The target was the putative Se/S carrier protein-like domain-containing protein from Clostridiaceae.

Target sequence: MDFYLLVFKNTTDALVGEEDLKKHEIPHAVYPTPPQIIGSCGISMRFTETELPKVEERLEDGLMYKALYKLSKISIMKIKENEAS

Starting antibody Fv, with each chain numbered sequentially: VH: QVQLVQSGAEVKKPGSSVKVSCKASGGTTNSYLISWVRQAPGQGLEYLGWINMKSLATKYNEKFKGRVTITADKSTSTAYMELSSLRSEDTAVYYCARNAIFSDSGLLFGYWGQGTMVTVSS VL: DVVMTQSPLSLPVTLGQPASISCRSSQSLLDSNGRNQLYWFQQRPGQSPRRLIYKGSYRRSGVPDRFSGSGSGTDFTLKISRVEAEDVGVYYCMQGIQEPPTFGQGTKLEIK

Structure prediction before any mutation:
């Protein structure tokens, strides 16, 4: 089962991110950041392929994040990284 | 709010150059491109190129044969588009727009400047 | 370059009636993730373009729900369920699958 994680640098960014996703009615779940992803907040936002374009709209509007990952049974692949982070 | 403010209208003679500015403000410090598009009177939209506001890397639409030069000043968050060897068919409104870095996951043309009218006449 | 073809180029509509604008691309706009790299813009008289729809069918936040995008591959449609006076302007589709991005010719929507 593949899903996406929006990963944050710190707890403040994660809390702001969660509230932003709620405000925009984007289905998501709070998810523990995999330990392989270093230098990040332990809390990430999980969502599915269906929601990816709406999450991308939030990133376009300036939501702070560290990186976006795609997770599968066998891999953790970084899709994009916030160059401003 | 993200906002793009462009320089004022210009009247130019054929053979000269024009340099249009686009100042970005608002939003966060996320990496982005400033892209340039023009619209001749009564015509559609035509893409010119982009600059990455962090790395200063550029890419141009090949149609313009090196007549377009895009630069930026990071300290003022301002991009510039210079079009040289102007012809009457270069008369158009020139827009800047903010894009994500080109990739399968990015969104394009979410924010636009107000436009800059460039008139090329003798 | 990918050629984007719109129809109709002129669309007079009675207030309150539906409107439909077609956009066809010279090659598929599906990316490797199965997303259509197709965008719809509205340009009101005297204004800059404004993005309405992205990735084929996703409506930008703040755009009224009377606007919807559909289609896949090479054939796409923008629909307005009930046209309002503020909807007057020119509508453009754009592909983002291949650089340079390219736009359709535009569809001018007018109230008749």
């Amino acid at each position: 089962m593949d899903f996406y994680l929006l990963v944050f640098k710190n707890t403040t960014d994660a809390l702001v991110g969660e509230e932003d996703l709620k405000k925009h009615e984007i289905p998501h779940a709070v998810y523990p950041t995999p330990p392989q992803i270093i230098g990040s907040c332990g809390i990430s936002m999980r969502f599915t392929e269906t929601e990816l374009p709406k999450v991308e709209e939030r990133l376009e509007d300036g939501l702070m994040y560290k990186a976006l990952y795609k997770l599968s049974k066998i891999s953790i692949m970084k899709i994009k990284e916030n160059e401003a982070s | 709010q993200v906002q793009l403010v462009q320089s004022g209208a210009e009247v130019k003679k054929p053979g000269s150059s024009v340099k249009v500015s686009c100042k970005a403000s608002g939003g966060t410090t996320n990496s982005y491109l400033i892209s340039w598009v023009r619209q001749a009177p009564g015509q559609g939209l035509e893409y010119l190129g982009w600059i990455n506001m962090k790395s200063l890397a550029t890419k141009y639409n090949e149609k313009f044969k090196g007549r377009v030069t895009i630069t930026a000043d990071k300290s003022t968050s301002t991009a510039y588009m210079e079009l040289s060897s102007l012809r009457s068919e270069d008369t158009a409104v020139y827009y800047c727009a903010r894009n994500a870095i080109f990739s399968d996951s990015g969104l394009l043309f979410g924010y636009w400047g107000q436009g800059t009218m460039v008139t090329v006449s003798s | 370059d990918v050629v984007m073809t719109q129809s109709p180029l002129s669309l007079p509509v009675t207030l309150g009636q539906p409107a439909s604008i077609s956009c066809r691309s010279s090659q598929s706009l599906l990316d490797s993730n199965g997303r259509n790299q197709l965008y719809w813009f509205q340009q009101r008289p005297g204004q800059s373009p404004r993005r309405l729809i992205y990735k084929g069918s996703y409506r930008r936040s703040g755009v009224p729900d009377r606007f919807s995008g559909s289609g896949s591959g090479t054939d796409f449609t923008l629909k307005i369920s009930r046209v309002e006076a503020e909807d007057v302007g020119v509508y453009y589709c754009m592909q983002g699958i291949q650089e340079p991005p390219t736009f359709g010719q535009g569809t001018k929507l007018e109230i008749k």

All structures and shifts in binding described here were computed, and none was checked by measurement.

Step 1 made two changes to the starting design, the first reference: VH L107W and VL S61T. The leucine had rested against target E56, E57 and E60, and the serine's backbone had hydrogen-bonded to E57. One would have expected this variant to bind far more weakly than the reference. It could not be placed reliably on the target, so crowding by the tryptophan was only a possible explanation.

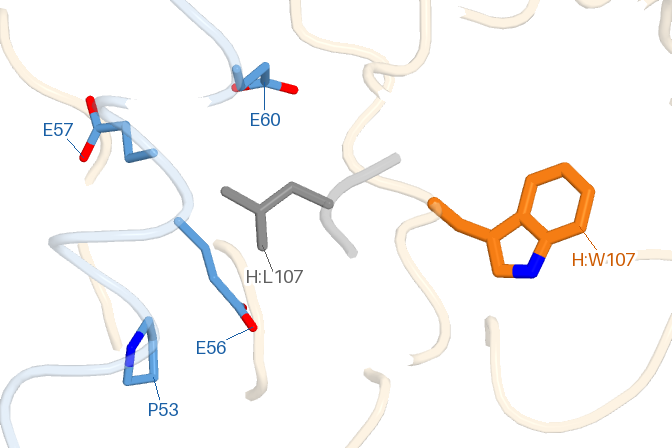
VH L107W overlaid on the earlier pose, with the old side chain gray, the new one orange, and target P53, E56, E57 and E60 blue. Throughout, dashed lines are the polar contacts of just the one model drawn; some don't hold up in repeat predictions, and the text doesn't count them.

Step 2 combined VH S31D and VH G106L. The serine had hydrogen-bonded to target E83, while the glycine had no lasting contact. Next to the reference, the variant was predicted to bind better, and both changes were kept. The aspartate formed a salt bridge with target K80, which may have outweighed repulsion from E83. The leucine found no steady partner, although an effect on loop shape could not be excluded.

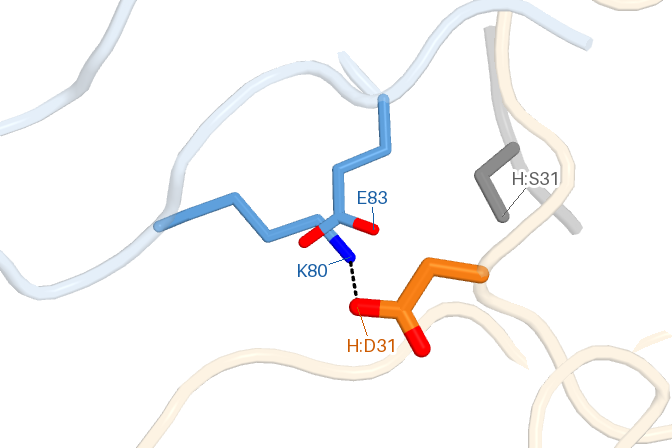
VH S31D beside target K80 and E83.

Step 3 tried VH T28D and VL S61W. The threonine had lain against target G62 and M64, and the serine had hydrogen-bonded to target H24 and E57. In the prediction, the reference was matched as a binder, and it stayed. The aspartate only grazed target A84, while the tryptophan kept the backbone bond and covered target K23, H24 and E25. Loss and gain may have cancelled.

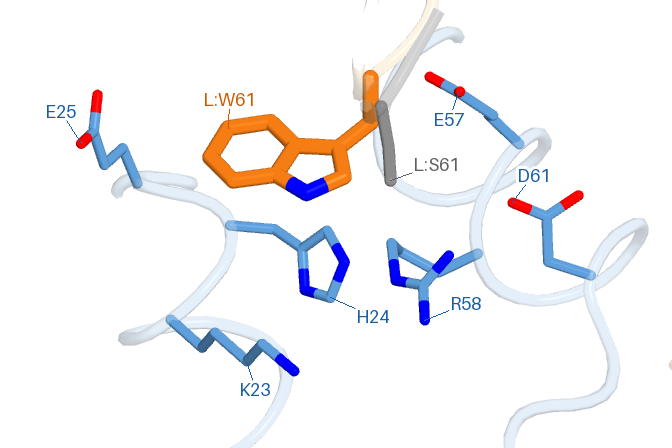
VL S61W near target K23, H24, E25 and E57.

Step 4 paired VL R35Y with VL S61N, again replacing the serine beside target H24. The arginine had touched target P53 and held E49 by a salt bridge and a bond to its backbone. The pair seemed binding-neutral in the model and was set aside. Tyrosine preserved those contacts except the salt bridge, and asparagine still bonded to H24, suggesting that both were adequate substitutes.

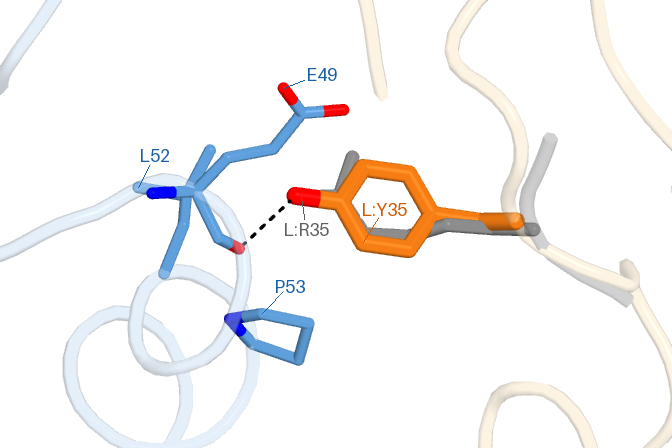
VL R35Y beside target E49, L52 and P53.

Step 5 introduced VH N52D, at an asparagine with no persistent target contact. Under this change the computed interface became weaker. The aspartate made no steady contact either, so the contacts did not explain the loss.

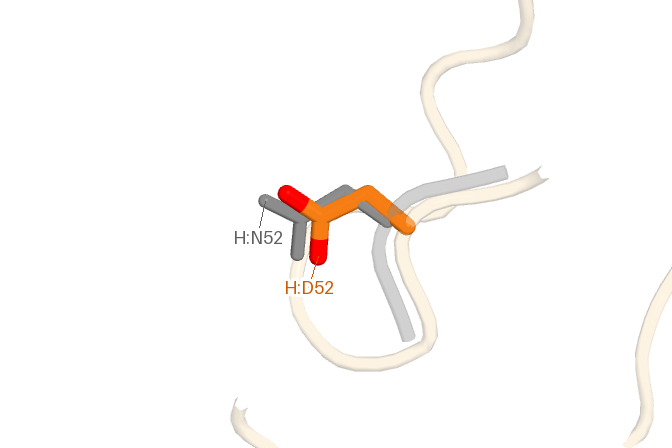
VH N52D, with no target residue close enough to show.

Step 6 tested VL S61N alone, at the serine bonded to target H24 and E57. The change was expected to leave the complex about as stable as before. Asparagine retained both bonds, which probably explained the tie and suggested that VL R35Y had also been roughly neutral.

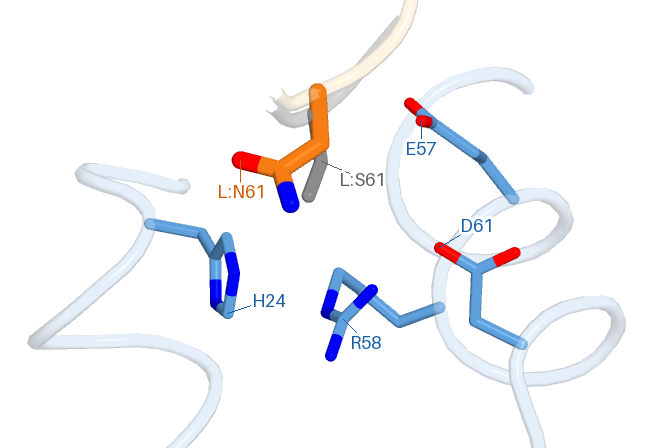
VL S61N among target H24, E57, R58 and D61.

Step 7 made VH S103G. The serine had leaned on target I79 and bonded to its backbone through both side chain and main chain. One would have expected this variant to bind more tightly, and it became the reference. Glycine kept only the bond between backbones, and VH D31 settled against target K80. Removing the side chain may have let the loop fit with less strain.

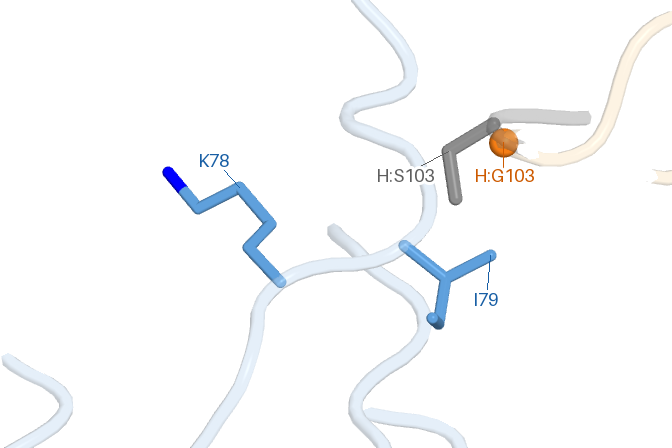
VH S103G beside target K78 and I79.

Step 8 combined VH N30S, at a position without a steady contact, and VH G103E, at the glycine bonded to target I79. Next to the reference, the variant was predicted to bind far worse. Yet the serine gained hydrogen bonds to target E83, and the glutamate touched I79 with the backbone bond intact. These contacts did not account for the loss, though giving up glycine's flexibility might have contributed.

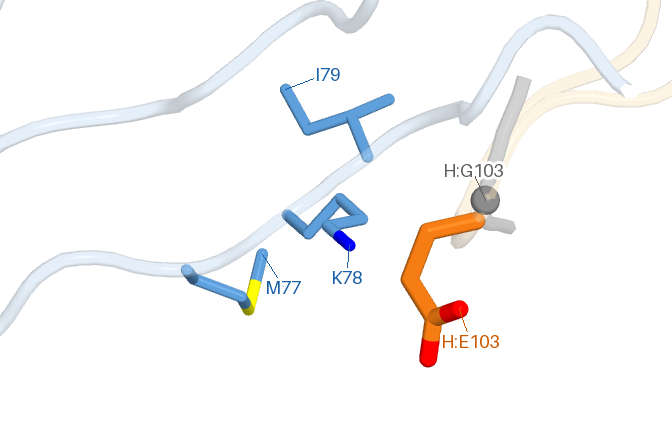
VH G103E beside target M77, K78 and I79.

Step 9 tried VH T29Q and VH Y111H. The threonine had brushed target K80, N82 and E83, and the tyrosine had touched target E60 and bonded to D61. The modelled variant roughly matched the reference and was not adopted. Glutamine bonded to the backbone of target L59, perhaps offsetting lost packing between VH D31 and target K80. Histidine, another polar ring, reproduced the tyrosine's contacts.

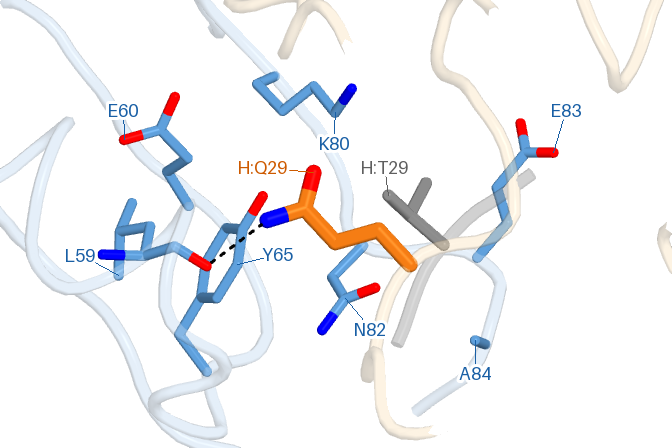
VH T29Q near target L59, K80, N82 and E83.

Step 10 joined VH A100H to VH S105Y. The alanine had sat against target E60, and the serine had hydrogen-bonded to target E56. The pair seemed to hurt predicted binding severely. Histidine reached target L59 as well as E60, tyrosine scarcely met E56, and backbone bonds to target I79 and K80 disappeared. One or both rings may have displaced the loop.

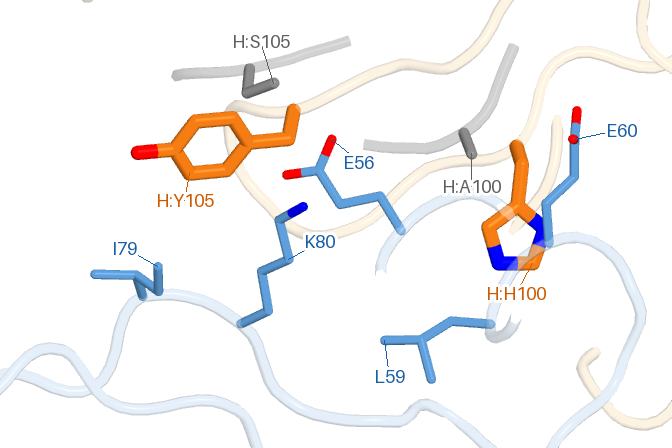
VH A100H and S105Y among target E56, L59, E60, I79 and K80.

Step 11 made VH T29D and VL R35W, replacing the threonine that skimmed target K80 and the arginine that held target E49. Under these changes the computed interface became stronger, and the variant became the reference. Aspartate hydrogen-bonded to target Y65 and took over the K80 salt bridge from VH D31. Tryptophan lay against target E49 and P53 without polar bonds, making the aspartate the likelier source of the gain.

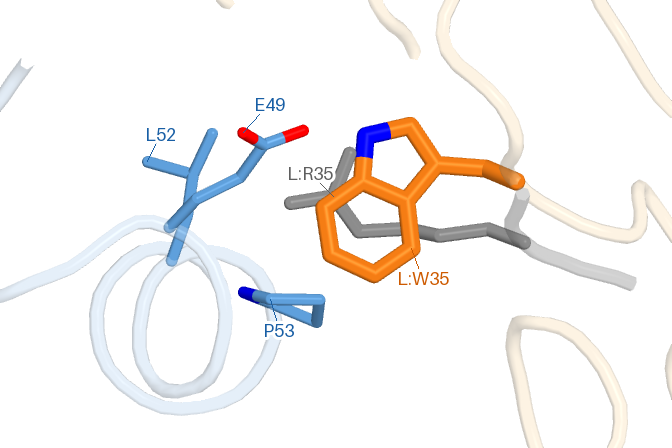
VL R35W beside target E49, L52 and P53.

Step 12 tested VH T28V and VH K54R. The threonine had touched target G62 and M64 and bonded to G62 and N82, while the lysine had paired with target E83. The changes were expected to leave binding essentially unaltered. Valine lost only the G62 hydrogen bond and arginine kept the salt bridge, so preserving shape and charge apparently sufficed.

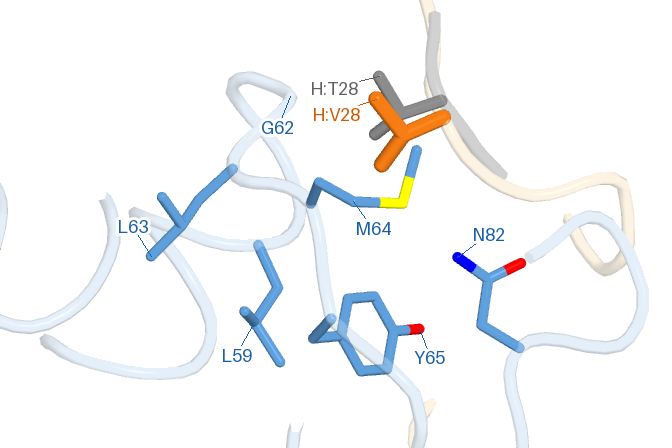
VH T28V near target G62, M64 and N82.

Step 13 introduced VH G103F at the glycine whose backbone met target I79. One would have expected this variant to bind more weakly than the reference. Phenylalanine kept that bond and added contact with target M77 and I79. Since serine had also fared worse than glycine, the loop probably favored a conformation most easily reached without a side chain.

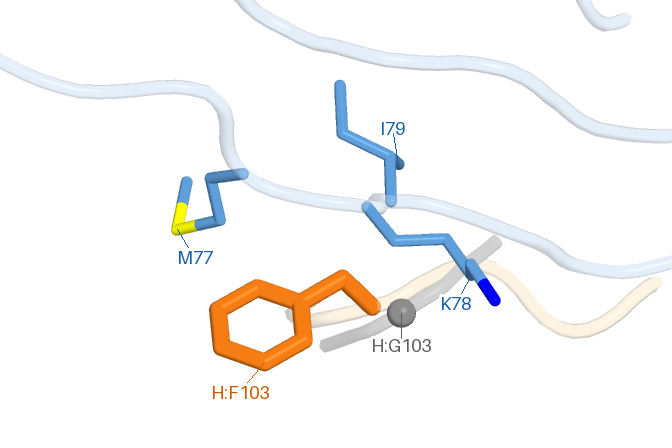
VH G103F beside target M77, K78 and I79.

Step 14 made the reversion VL W35R, removing the ring that rested on target E49 and P53. The variant was predicted to bind about as well as the reference, so tryptophan stayed. Arginine recovered its hydrogen bond and salt bridge to E49 without a net benefit. This pointed to VH T29D as the useful change in step 11.

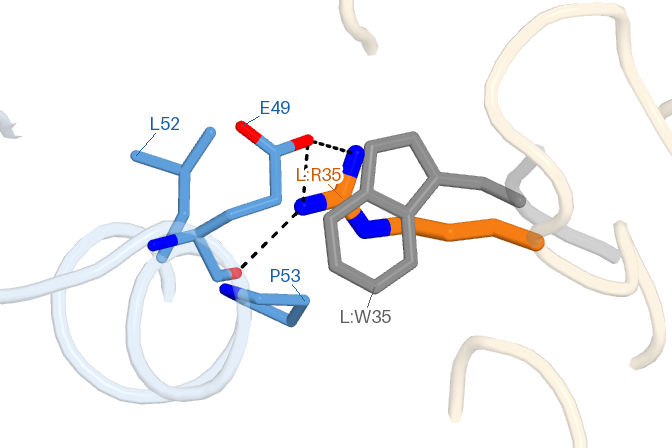
VL W35R beside target E49, L52 and P53.

Step 15 combined VH I101E and VH Y111H. The isoleucine's backbone had bonded to target K80, and the tyrosine to target D61. With these changes the reference was equalled in predicted binding, and it was retained. Both bonds survived, the first presumably because it needed no particular side chain.

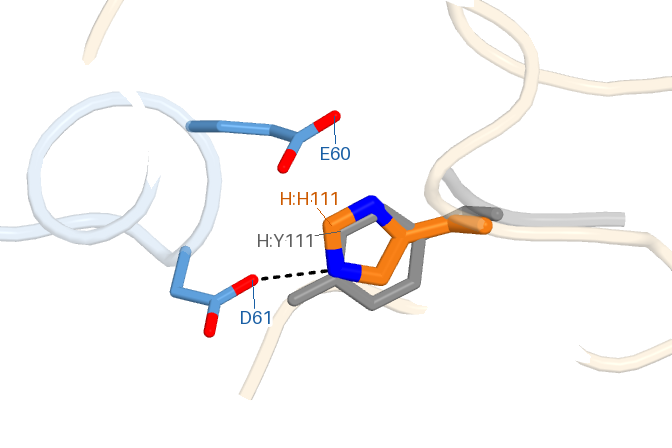
VH Y111H beside target E60 and D61.

Step 16 tried VH K54S, at the lysine paired with target E83. The change seemed neutral for modelled binding and was not kept. Serine made no lasting contact, implying that the salt bridge had been worth little, as is common when water competes for both charges.

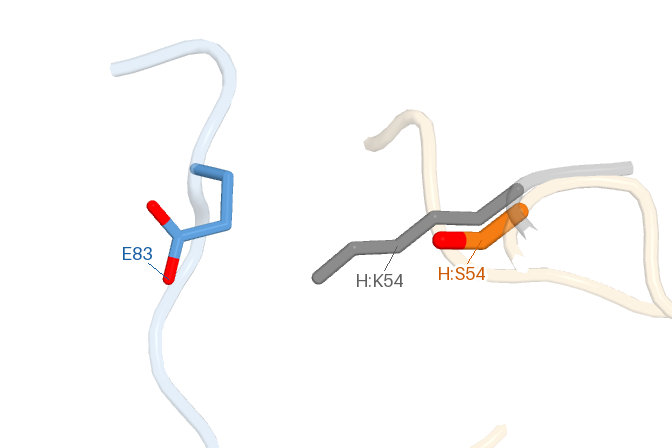
VH K54S near target E83.

Step 17 made VH I101D and VH F102H. The isoleucine had supplied a backbone bond to target K80, and the phenylalanine had nestled against target E56 and L59. Under this pair the computed interface became much weaker. Aspartate kept the backbone bond and histidine touched L59 and K80, but the VH D29 salt bridge and the VH G103 backbone bond were lost. Given the tolerance of VH I101E, losing the hydrophobic ring was the likelier cause, though neither change was tested alone.

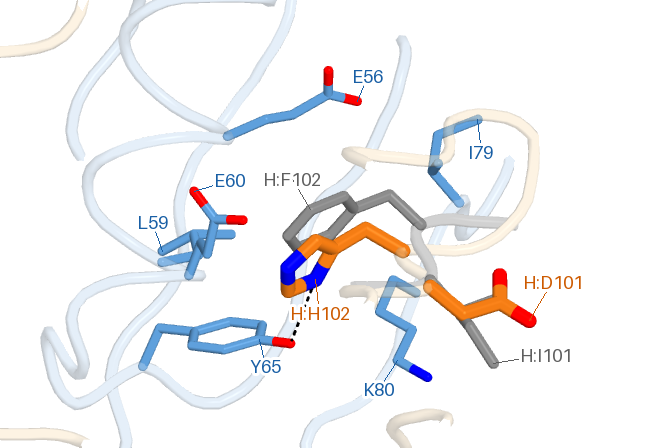
VH I101D and F102H among target E56, L59, I79 and K80.

Step 18 paired VH D29V with VH L107R. The aspartate had engaged target Y65 and K80, and the leucine had lain across target E56, E57 and E60. The changes were expected to weaken the complex greatly. Valine merely touched E60, and although arginine formed a salt bridge there, backbone bonds to target I79 and N82 vanished. Either the missing aspartate or the longer, charged arginine could have been responsible.

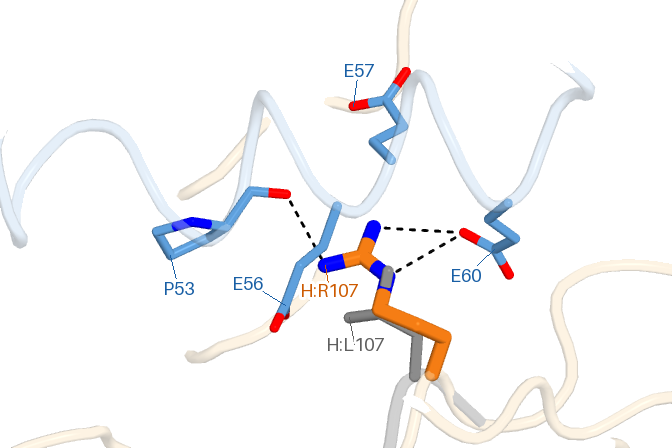
VH L107R among target P53, E56, E57 and E60.

The best design overall was the reference from step 11, which carried VH T29D, S31D, S103G and G106L together with VL R35W. It was predicted to bind far better than the start, with a confidently modelled interface.

Final sequence: VH: QVQLVQSGAEVKKPGSSVKVSCKASGGTDNDYLISWVRQAPGQGLEYLGWINMKSLATKYNEKFKGRVTITADKSTSTAYMELSSLRSEDTAVYYCARNAIFGDSLLLFGYWGQGTMVTVSS VL: DVVMTQSPLSLPVTLGQPASISCRSSQSLLDSNGWNQLYWFQQRPGQSPRRLIYKGSYRRSGVPDRFSGSGSGTDFTLKISRVEAEDVGVYYCMQGIQEPPTFGQGTKLEIK

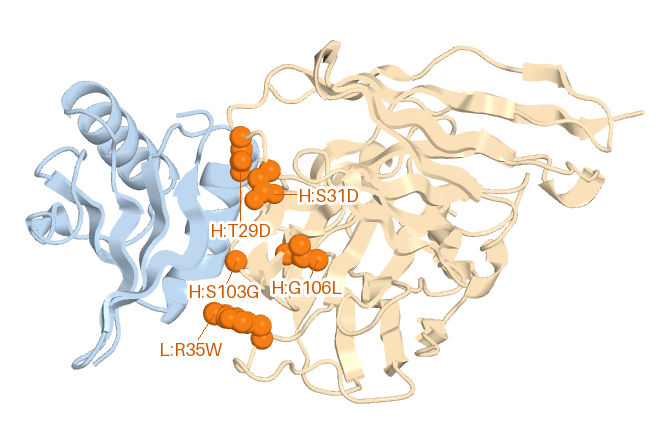
The final complex, with the target pale blue, the binder pale orange, and side chains differing from the start as orange spheres.

For this target, the predictions favored aspartate at VH 29, facing target Y65 and K80, and glycine at VH 103, whose backbone paired with target I79. VH D31 and L106 helped as a pair. The best designs also kept small VH A100 and hydrophobic VH F102 and L107 against the target helix from E56 to E60, although these were only ever replaced alongside other residues. VL R51, Y54 and Y58 met the same helix but were never varied.

There was more freedom at VL 35, which accepted arginine, tyrosine or tryptophan, and at VL 61, VH 54 and VH 111. The predictions disfavored a side chain at VH 103, aspartate at VH 52, and variants that put bulkier or more polar residues at VH 100, 102, 105 or 107. Preserving the fit of that loop appeared to matter more than adding contacts to it.